The target is a cyclase from Mycolicibacterium.

Target sequence: MIGGESLMADEVTDGSGERSVSVRTTISASAERVWSLISDVELLPRFSEELLSVAWIGDDRGLGARFTGTNFHPAMGQWTTQCQITQYMPPTLFGWSVGDPALPAARWRFDVLAVTSSSCVLSQTAELGPGRSGVTMLIDRDPAKANQVIAGRLDQFRTNMHATVVGIKELAEAAAIDETGPNPGSSP

Starting binder sequence: MITDKEYKKLIKQYKKRFGKPPKPFMKAFKKLSPKNQKKFVELFEENPEGAPEAFFIFVKFGLDD

This is the structural model for those sequences.
Amino acid sequence: MIGGESLMADEVTDGSGERSVSVRTTISASAERVWSLISDVELLPRFSEELLSVAWIGDDRGLGARFTGTNFHPAMGQWTTQCQITQYMPPTLFGWSVGDPALPAARWRFDVLAVTSSSCVLSQTAELGPGRSGVTMLIDRDPAKANQVIAGRLDQFRTNMHATVVGIKELAEAAAIDETGPNPGSSP
Amino acid sequence: MITDKEYKKLIKQYKKRFGKPPKPFMKAFKKLSPKNQKKFVELFEENPEGAPEAFFIFVKFGLDD
Repeated sequence: MIGGESLMADEVTDGSGERSVSVRTTISASAERVWSLISDVELLPRFSEELLSVAWIGDDRGLGARFTGTNFHPAMGQWTTQCQITQYMPPTLFGWSVGDPALPAARWRFDVLAVTSSSCVLSQTAELGPGRSGVTMLIDRDPAKANQVIAGRLDQFRTNMHATVVGIKELAEAAAIDETGPNPGSSP
Repeated sequence: MITDKEYKKLIKQYKKRFGKPPKPFMKAFKKLSPKNQKKFVELFEENPEGAPEAFFIFVKFGLDD
């Protein structure tokens, strides 16, 4: 049964005020293999055009561990966020808050559902708020544009999230050891 | 282009909150029009943590008055 773990794959609907977006994919690899990739946050920049790098702060891993993300876009260059792991249940749930975990700018999570010993469903979900962010700054400036701002930011998230789950799928399904030595040029 | 004083102030505020600005940020900021440089500074003074995201959305979706 897939429905019990399925988050909505649908995008934000116009005018609804929804503040979240989810994507999902099936992966022909074990949940544990997928977990090893998604919980290695320093790997995530390989899949996202917005995210340049991630660095753990200190040696803690798991619940409460912190990391920074360095983001890029052509109009701004770079900016940095601080994140903290707020959901951690290997191999099924890995989530973090952006900014203050008591009142985060956004919450992100991966969900992994094993289907067989060698297959699973990976979902990623992003949720805006409830704390302050660049989105809330623009909404405060012009509340009449709130739906446009939210939908636009969630659409940007969806694009990056799709690339991320597809990238994780490809890496998890690849026979990486069978590629002779390190070879970043092996691509489809 | 914003003035040298305004630029130095932005860089000092950035350093205080985030450490040294990375080269890609400095290059991108210098390529902005004077209107957009002033807009970024305005957002940054309001909320340094949210300003890059707000500015990105603002420019991408053409939310000028």

All structures and binding effects here are computed predictions, and none is an experimental finding.

What happens when the binder's Ala54 changes to Arg and Asp65 to Asn?

Prediction: The pair is expected to reduce affinity, so the starting design remains the running best. Ala54, in helix 4, lies against the target's Gly134, Met137 and Leu138, while Asp65 sits near the like-charged Asp142. The candidate cannot be placed reliably, but a long, charged arginine may fit poorly in alanine's snug, nonpolar site.

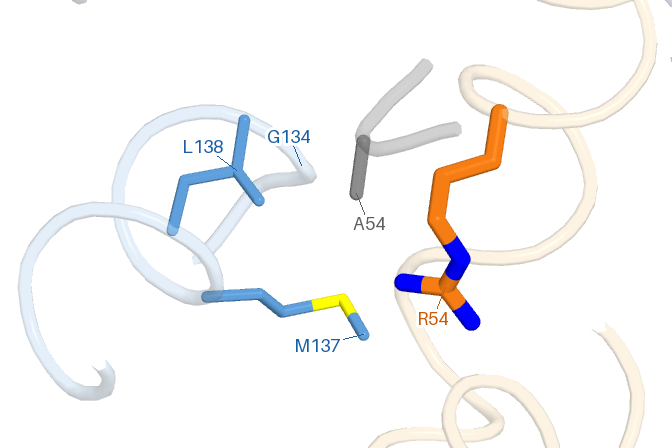
Ala54 to Arg, overlaid on the earlier pose by Gly134, Met137 and Leu138, with old side chains gray, new ones orange and target residues blue. Throughout, dashed lines are the polar contacts of just the one model drawn; the text follows the consensus of the predictions, so the two can differ.

How does the binder fare with Lys39 to Phe and Ala51 to Gly?

Prediction: This candidate is expected to enhance affinity greatly and becomes the running best. In helix 3, Lys39 put a positive charge beside the target's Arg141; Phe39 rests against that arginine, plausibly replacing repulsion with a favorable ring contact. Position 51 only grazes the target's Met137 either way. The binder's Tyr14 and Phe18 also gain contact with the target's Met76, so the credit cannot be assigned to one change.

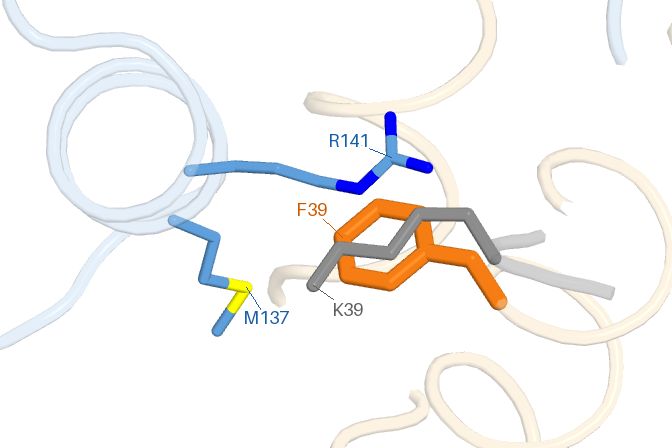
Lys39 to Phe near the target's Met137 and Arg141, with the old binder overlaid on the new pose.

What follows from Gly50 to Ile and Phe61 to Leu, both in the binder's helix 4?

Prediction: Together they are expected to hurt badly and are not kept. Ile50 reaches the target's Ser133, but Leu61 only brushes Gly152, which Phe61 covered. The binder's Tyr14, Phe18 and Phe44 lose the target's Met76, suggesting a disturbance beyond the replaced positions.

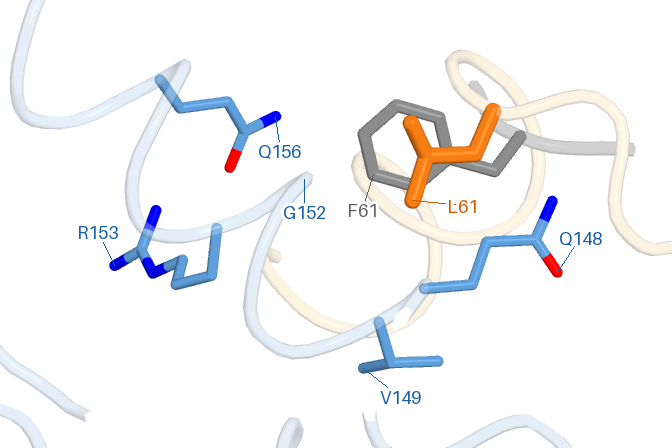
Phe61 to Leu beside the target's Gln148, Val149 and Gly152.

What is the effect of Pro52 to Leu with Phe56 to Tyr in the same helix?

Prediction: These replacements are expected to reduce affinity sharply and are dropped. Leu52 keeps proline's contacts with the target's Met76 and Trp79. Tyr56 still touches the target's His73 but trades Trp79 and Arg153 for Met76 and Gln156, perhaps because its hydroxyl shifts the ring. The binder's Tyr14, Phe18 and Phe44 again lose Met76.

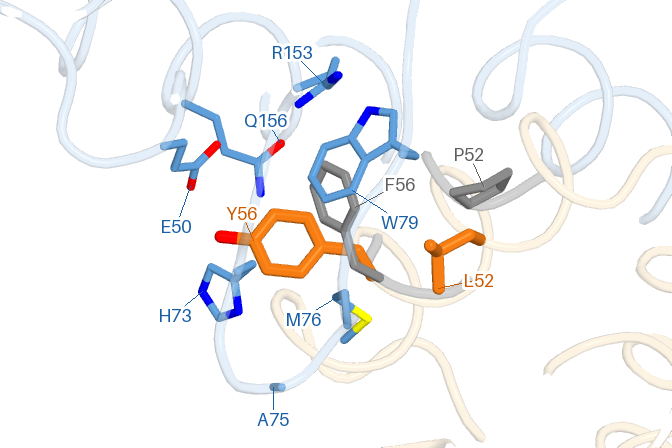
Pro52 to Leu and Phe56 to Tyr among the target's His73, Met76, Trp79, Arg153 and Gln156.

What if the binder's Phe56 to Tyr comes with Met26 to Val instead?

Prediction: This too is expected to hurt greatly, leaving the running best unchanged. Position 26, in helix 2, has no consistent target contact with either side chain, while Tyr56 again gives up the target's Trp79 and Arg153. That casts suspicion on the tyrosine, although Val26 could affect the binder's own fold.

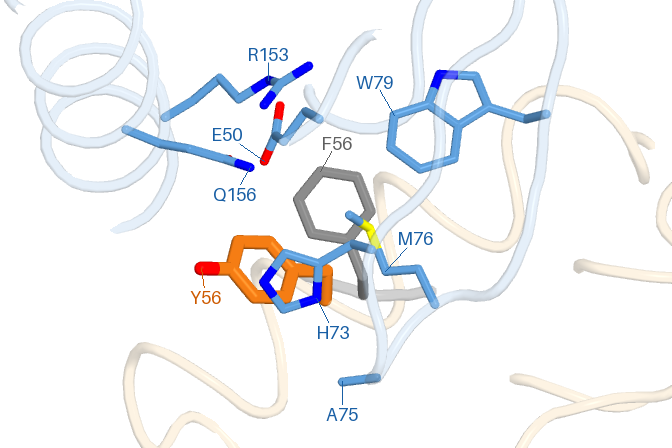
Phe56 to Tyr near the target's His73, Met76, Trp79, Arg153 and Gln156.

How do Lys35 to Trp and Gly51 to Phe affect the binder?

Prediction: They are expected to help, and both enter the running best. Trp35, in helix 3, only skims the target's Arg141, but its arrival removes another positive charge from that neighborhood. Phe51 reaches the target's Met76, where glycine offered no side chain. Less repulsion, more nonpolar contact or both could account for the gain.

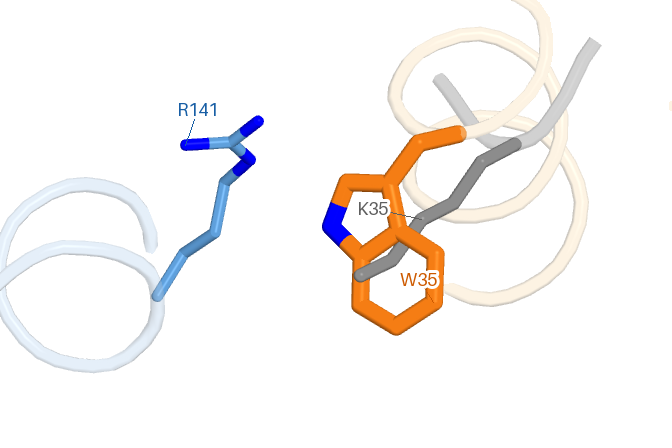
Lys35 to Trp beside the target's Arg141.

What do Pro52 to Leu and Phe56 to Tyr do in this updated binder?

Prediction: The pair is expected to reduce affinity steeply and is set aside. Leu52 retains the target's Met76 and Trp79. Tyr56 now hydrogen-bonds to the target's Gln156 but still loses Trp79 and Arg153, and the binder's Tyr14 and Phe18 leave Met76. The new bond apparently cannot make up for the lost packing.

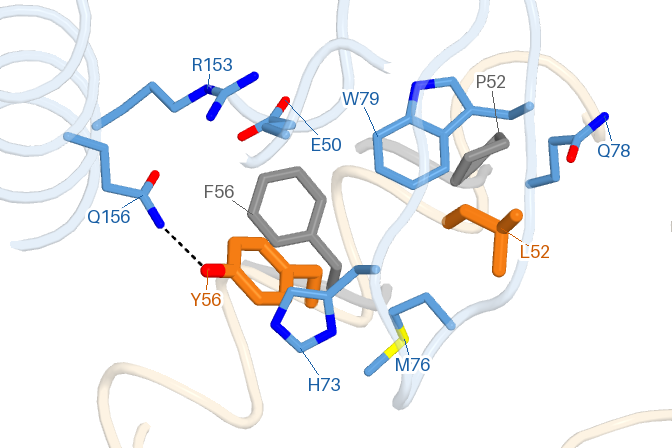
Pro52 to Leu and Phe56 to Tyr with the target's His73, Met76, Trp79, Arg153 and Gln156.

What comes of changing the binder's Leu43 to Arg and Asp65 to Glu?

Prediction: The changes are expected to hurt considerably, and neither is retained. Arg43, in helix 3, still touches the target's Met137, and Glu65 preserves the salt bridge that Asp65 now makes with the target's Lys145. The contacts explain little, though a charged group may suit methionine less well than leucine does.

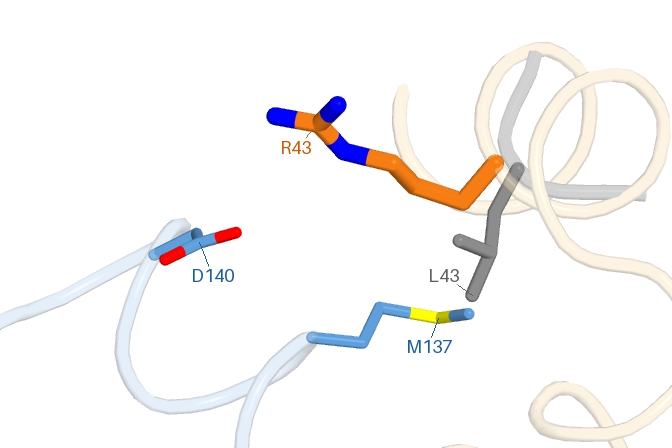
Leu43 to Arg near the target's Met137 and Asp140.

How does a candidate with Glu53 to Lys and Val59 to Ile compare?

Prediction: It is expected to reduce affinity greatly, so the running best stands. The binder's Glu53, in helix 4, forms a salt bridge with the target's Arg153 and a hydrogen bond to the Gly134 backbone, while Val59 touches the target's Ala75. Neither replacement holds a lasting contact, and the binder adopts another pose. Reversing the charge beside Arg153 is the likelier cause.

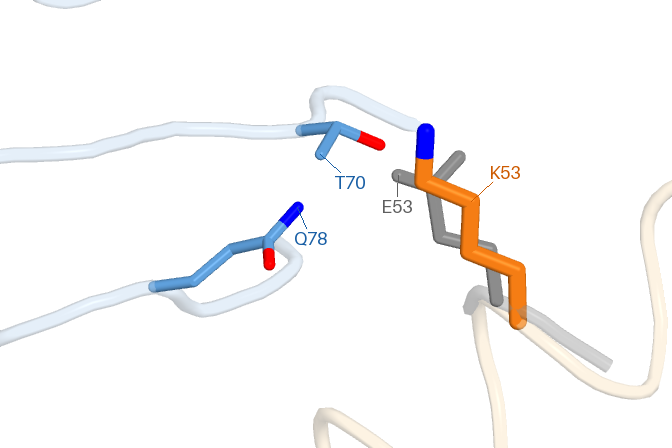
Glu53 to Lys with the target's Thr70 and Gln78, the old binder overlaid on the new pose.

What results from Tyr14 to Gln and Phe58 to Trp in the binder?

Prediction: This combination is expected to hurt severely and is discarded. Gln14, in helix 1, still touches the target's Met76 but lacks tyrosine's hydrogen bond to its backbone. Trp58 stays against the target's Leu138, where its larger ring may fit less well. The binder's Asp65 also loses its salt bridge.

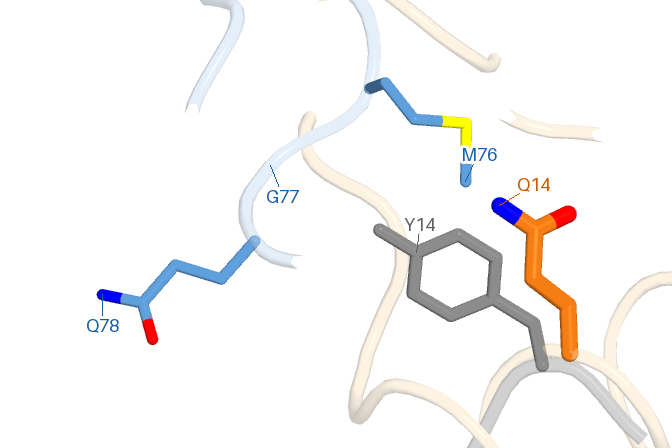
Tyr14 to Gln beside the target's Met76, Gly77 and Gln78.

And if the binder's Tyr14 goes to Met, along with Phe55 to Tyr?

Prediction: These are expected to reduce affinity and are not carried forward. Met14 also touches the target's Met76 without the backbone hydrogen bond, consistent with that bond mattering. Tyr55, in helix 4, keeps Met76 and adds the target's Ala75, without rescuing the candidate.

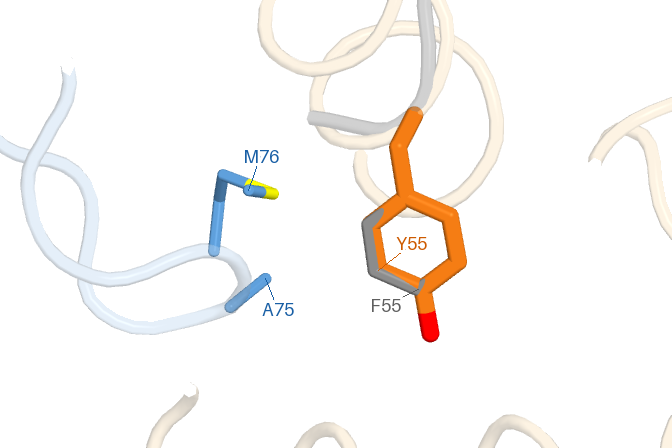
Phe55 to Tyr by the target's Ala75 and Met76.

What about the binder's Pro24 to Arg with Phe55 to Trp?

Prediction: They are expected to hurt, and the running best holds. Arg24, in helix 2, meets the target's Pro74, which proline only grazed, and Trp55 adds a hydrogen bond to the target's Ala75 backbone. However, the binder's Phe25 loses both Ala75 and Met76, possibly displaced by its bulkier neighbors.

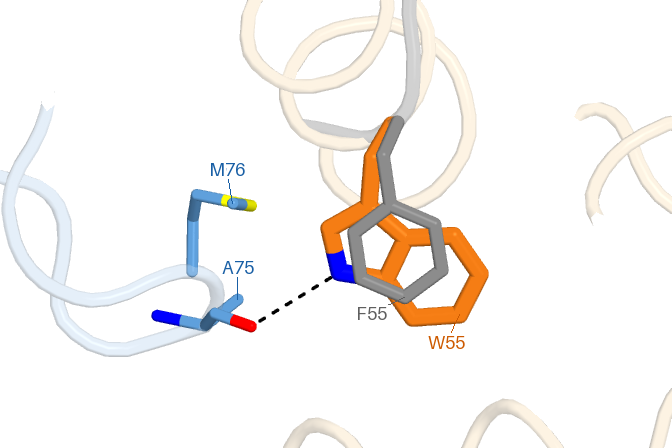
Phe55 to Trp next to the target's Ala75 and Met76.

How does the binder respond to Phe25 to Val and Phe55 to Ile?

Prediction: The pair is expected to reduce affinity drastically and is left behind. Both phenylalanines lie against the target's Met76, with Phe25 also reaching Ala75. The candidate's placement is too uncertain to read new contacts, but smaller, branched side chains probably cover this patch poorly.

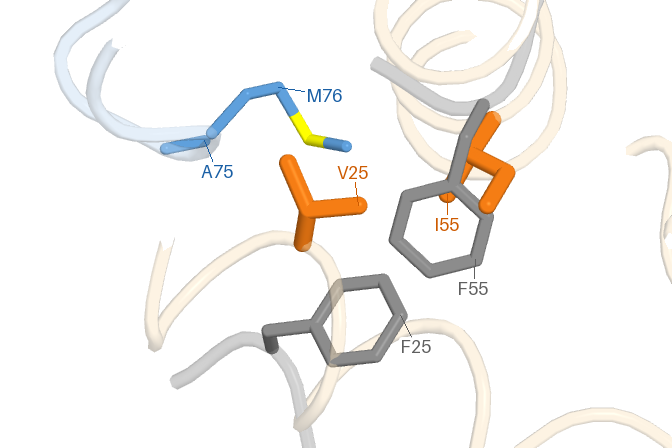
Phe25 to Val and Phe55 to Ile with the target's Ala75 and Met76.

What do Glu53 to Asp and Phe56 to Trp mean for the binder?

Prediction: They are expected to hurt greatly, and neither stays. No dependable pose emerges. Aspartate keeps the charge but may be too short to bridge the target's Gly134 and Arg153, while tryptophan may crowd phenylalanine's site among His73, Trp79 and Arg153.

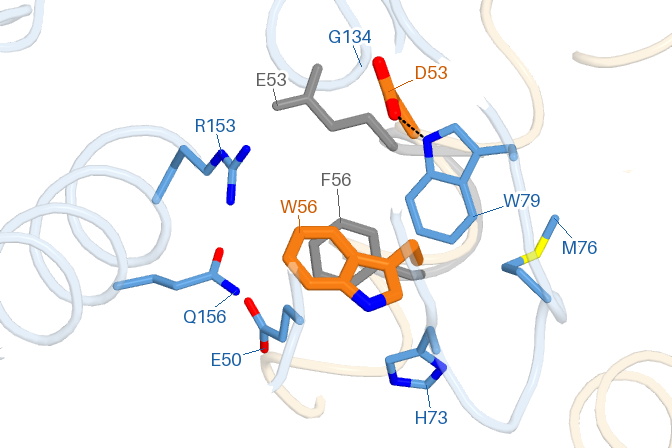
Glu53 to Asp and Phe56 to Trp near the target's His73, Trp79, Gly134 and Arg153.

Where do Asn47 to Lys and Phe58 to Ala leave the binder?

Prediction: This candidate is expected to reduce affinity substantially and is not adopted. Lys47, in a loop, keeps asparagine's contact with the target's Met137 but brings positive charge near Arg132. Ala58 scarcely reaches the target's Leu138, which phenylalanine covered. Repulsion and lost packing may both contribute.

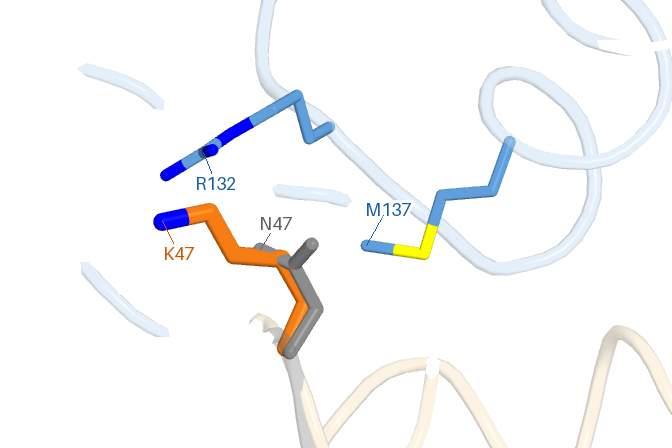
Asn47 to Lys beside the target's Arg132 and Met137.

What happens with Phe39 to Tyr and Ala54 to Gln in the binder?

Prediction: The replacements are expected to hurt heavily, so the running best is unchanged. Phe39 lies against the target's Arg141, and Ala54 against Gly134 and Leu138. The new pose is unreliable, as it was with Arg54, which hints that position 54 has little room, although Tyr39 may share the blame.

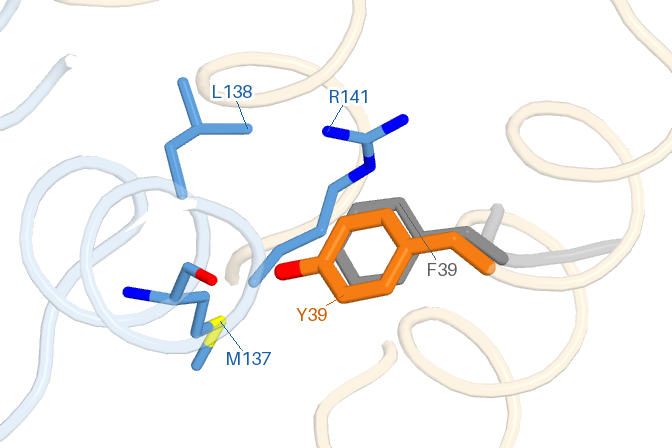
Phe39 to Tyr, overlaid on the earlier pose near the target's Met137, Leu138 and Arg141.

How does the binder do with Asn36 to Ser and Lys60 to Glu?

Prediction: The pair is expected to enhance affinity and joins the running best. Ser36, in helix 3, preserves asparagine's hydrogen bond to the target's Arg141. In helix 4, Lys60 merely rested against the target's Gln156, whereas Glu60 hydrogen-bonds to both Gln156 and His73. Those bonds are a plausible source of the gain, though neither replacement is tested alone.

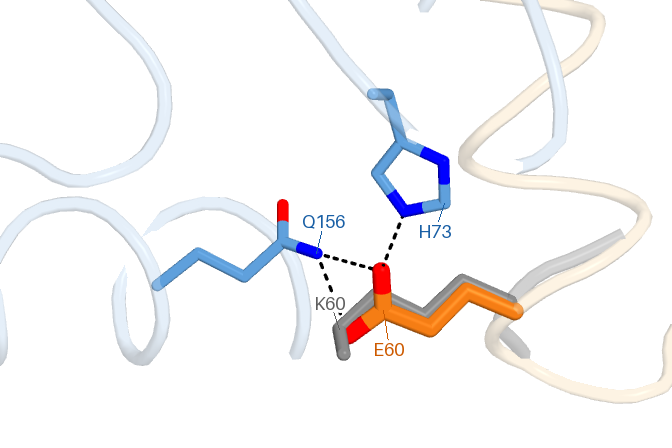
Lys60 to Glu with the target's His73 and Gln156.

The overall best design is expected to bind far more strongly than the start, and its interface is modelled with confidence. It carries Lys35 to Trp, Asn36 to Ser, Lys39 to Phe, Ala51 to Phe (by way of Gly) and Lys60 to Glu.

Final binder sequence: MITDKEYKKLIKQYKKRFGKPPKPFMKAFKKLSPWSQKFFVELFEENPEGFPEAFFIFVEFGLDD

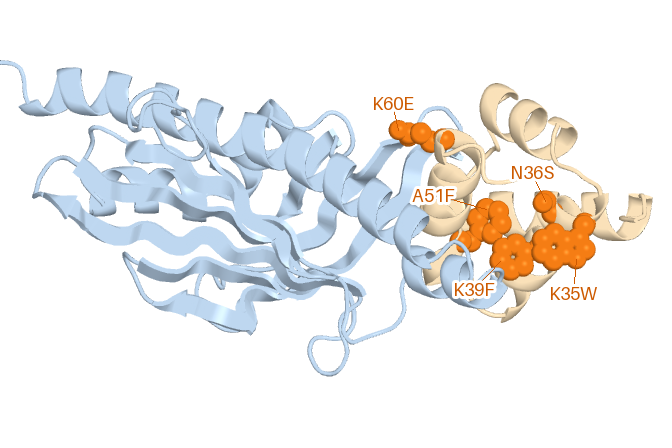
The final complex, with the target pale blue, the binder pale orange and side chains that differ from the start as orange spheres.

Because replacements come in pairs, preferences at single positions are inferences. The predictions favor surrounding the target's Met76 with the binder's Tyr14, Phe18, Phe25, Phe51, Pro52 and Phe55, with Tyr14 also bonding to its backbone. They favor Phe56 against the target's His73, Trp79 and Arg153, and Phe61 over Gly152. Along the target's Gly134, Met137 and Leu138, they favor a small Ala54 and nonpolar Leu43 and Phe58.

For the target's polar residues, the predictions favor aromatic rings at binder positions 35 and 39 beside Arg141, glutamate at 53 for Arg153 and the Gly134 backbone, glutamate at 60 for His73 and Gln156, and aspartate at 65 for Lys145. They disfavor positive charge near the target's Arg132, Arg141 and Arg153, long side chains at binder position 54, and enlarging or shrinking the interface phenylalanines, even when a larger ring adds a hydrogen bond.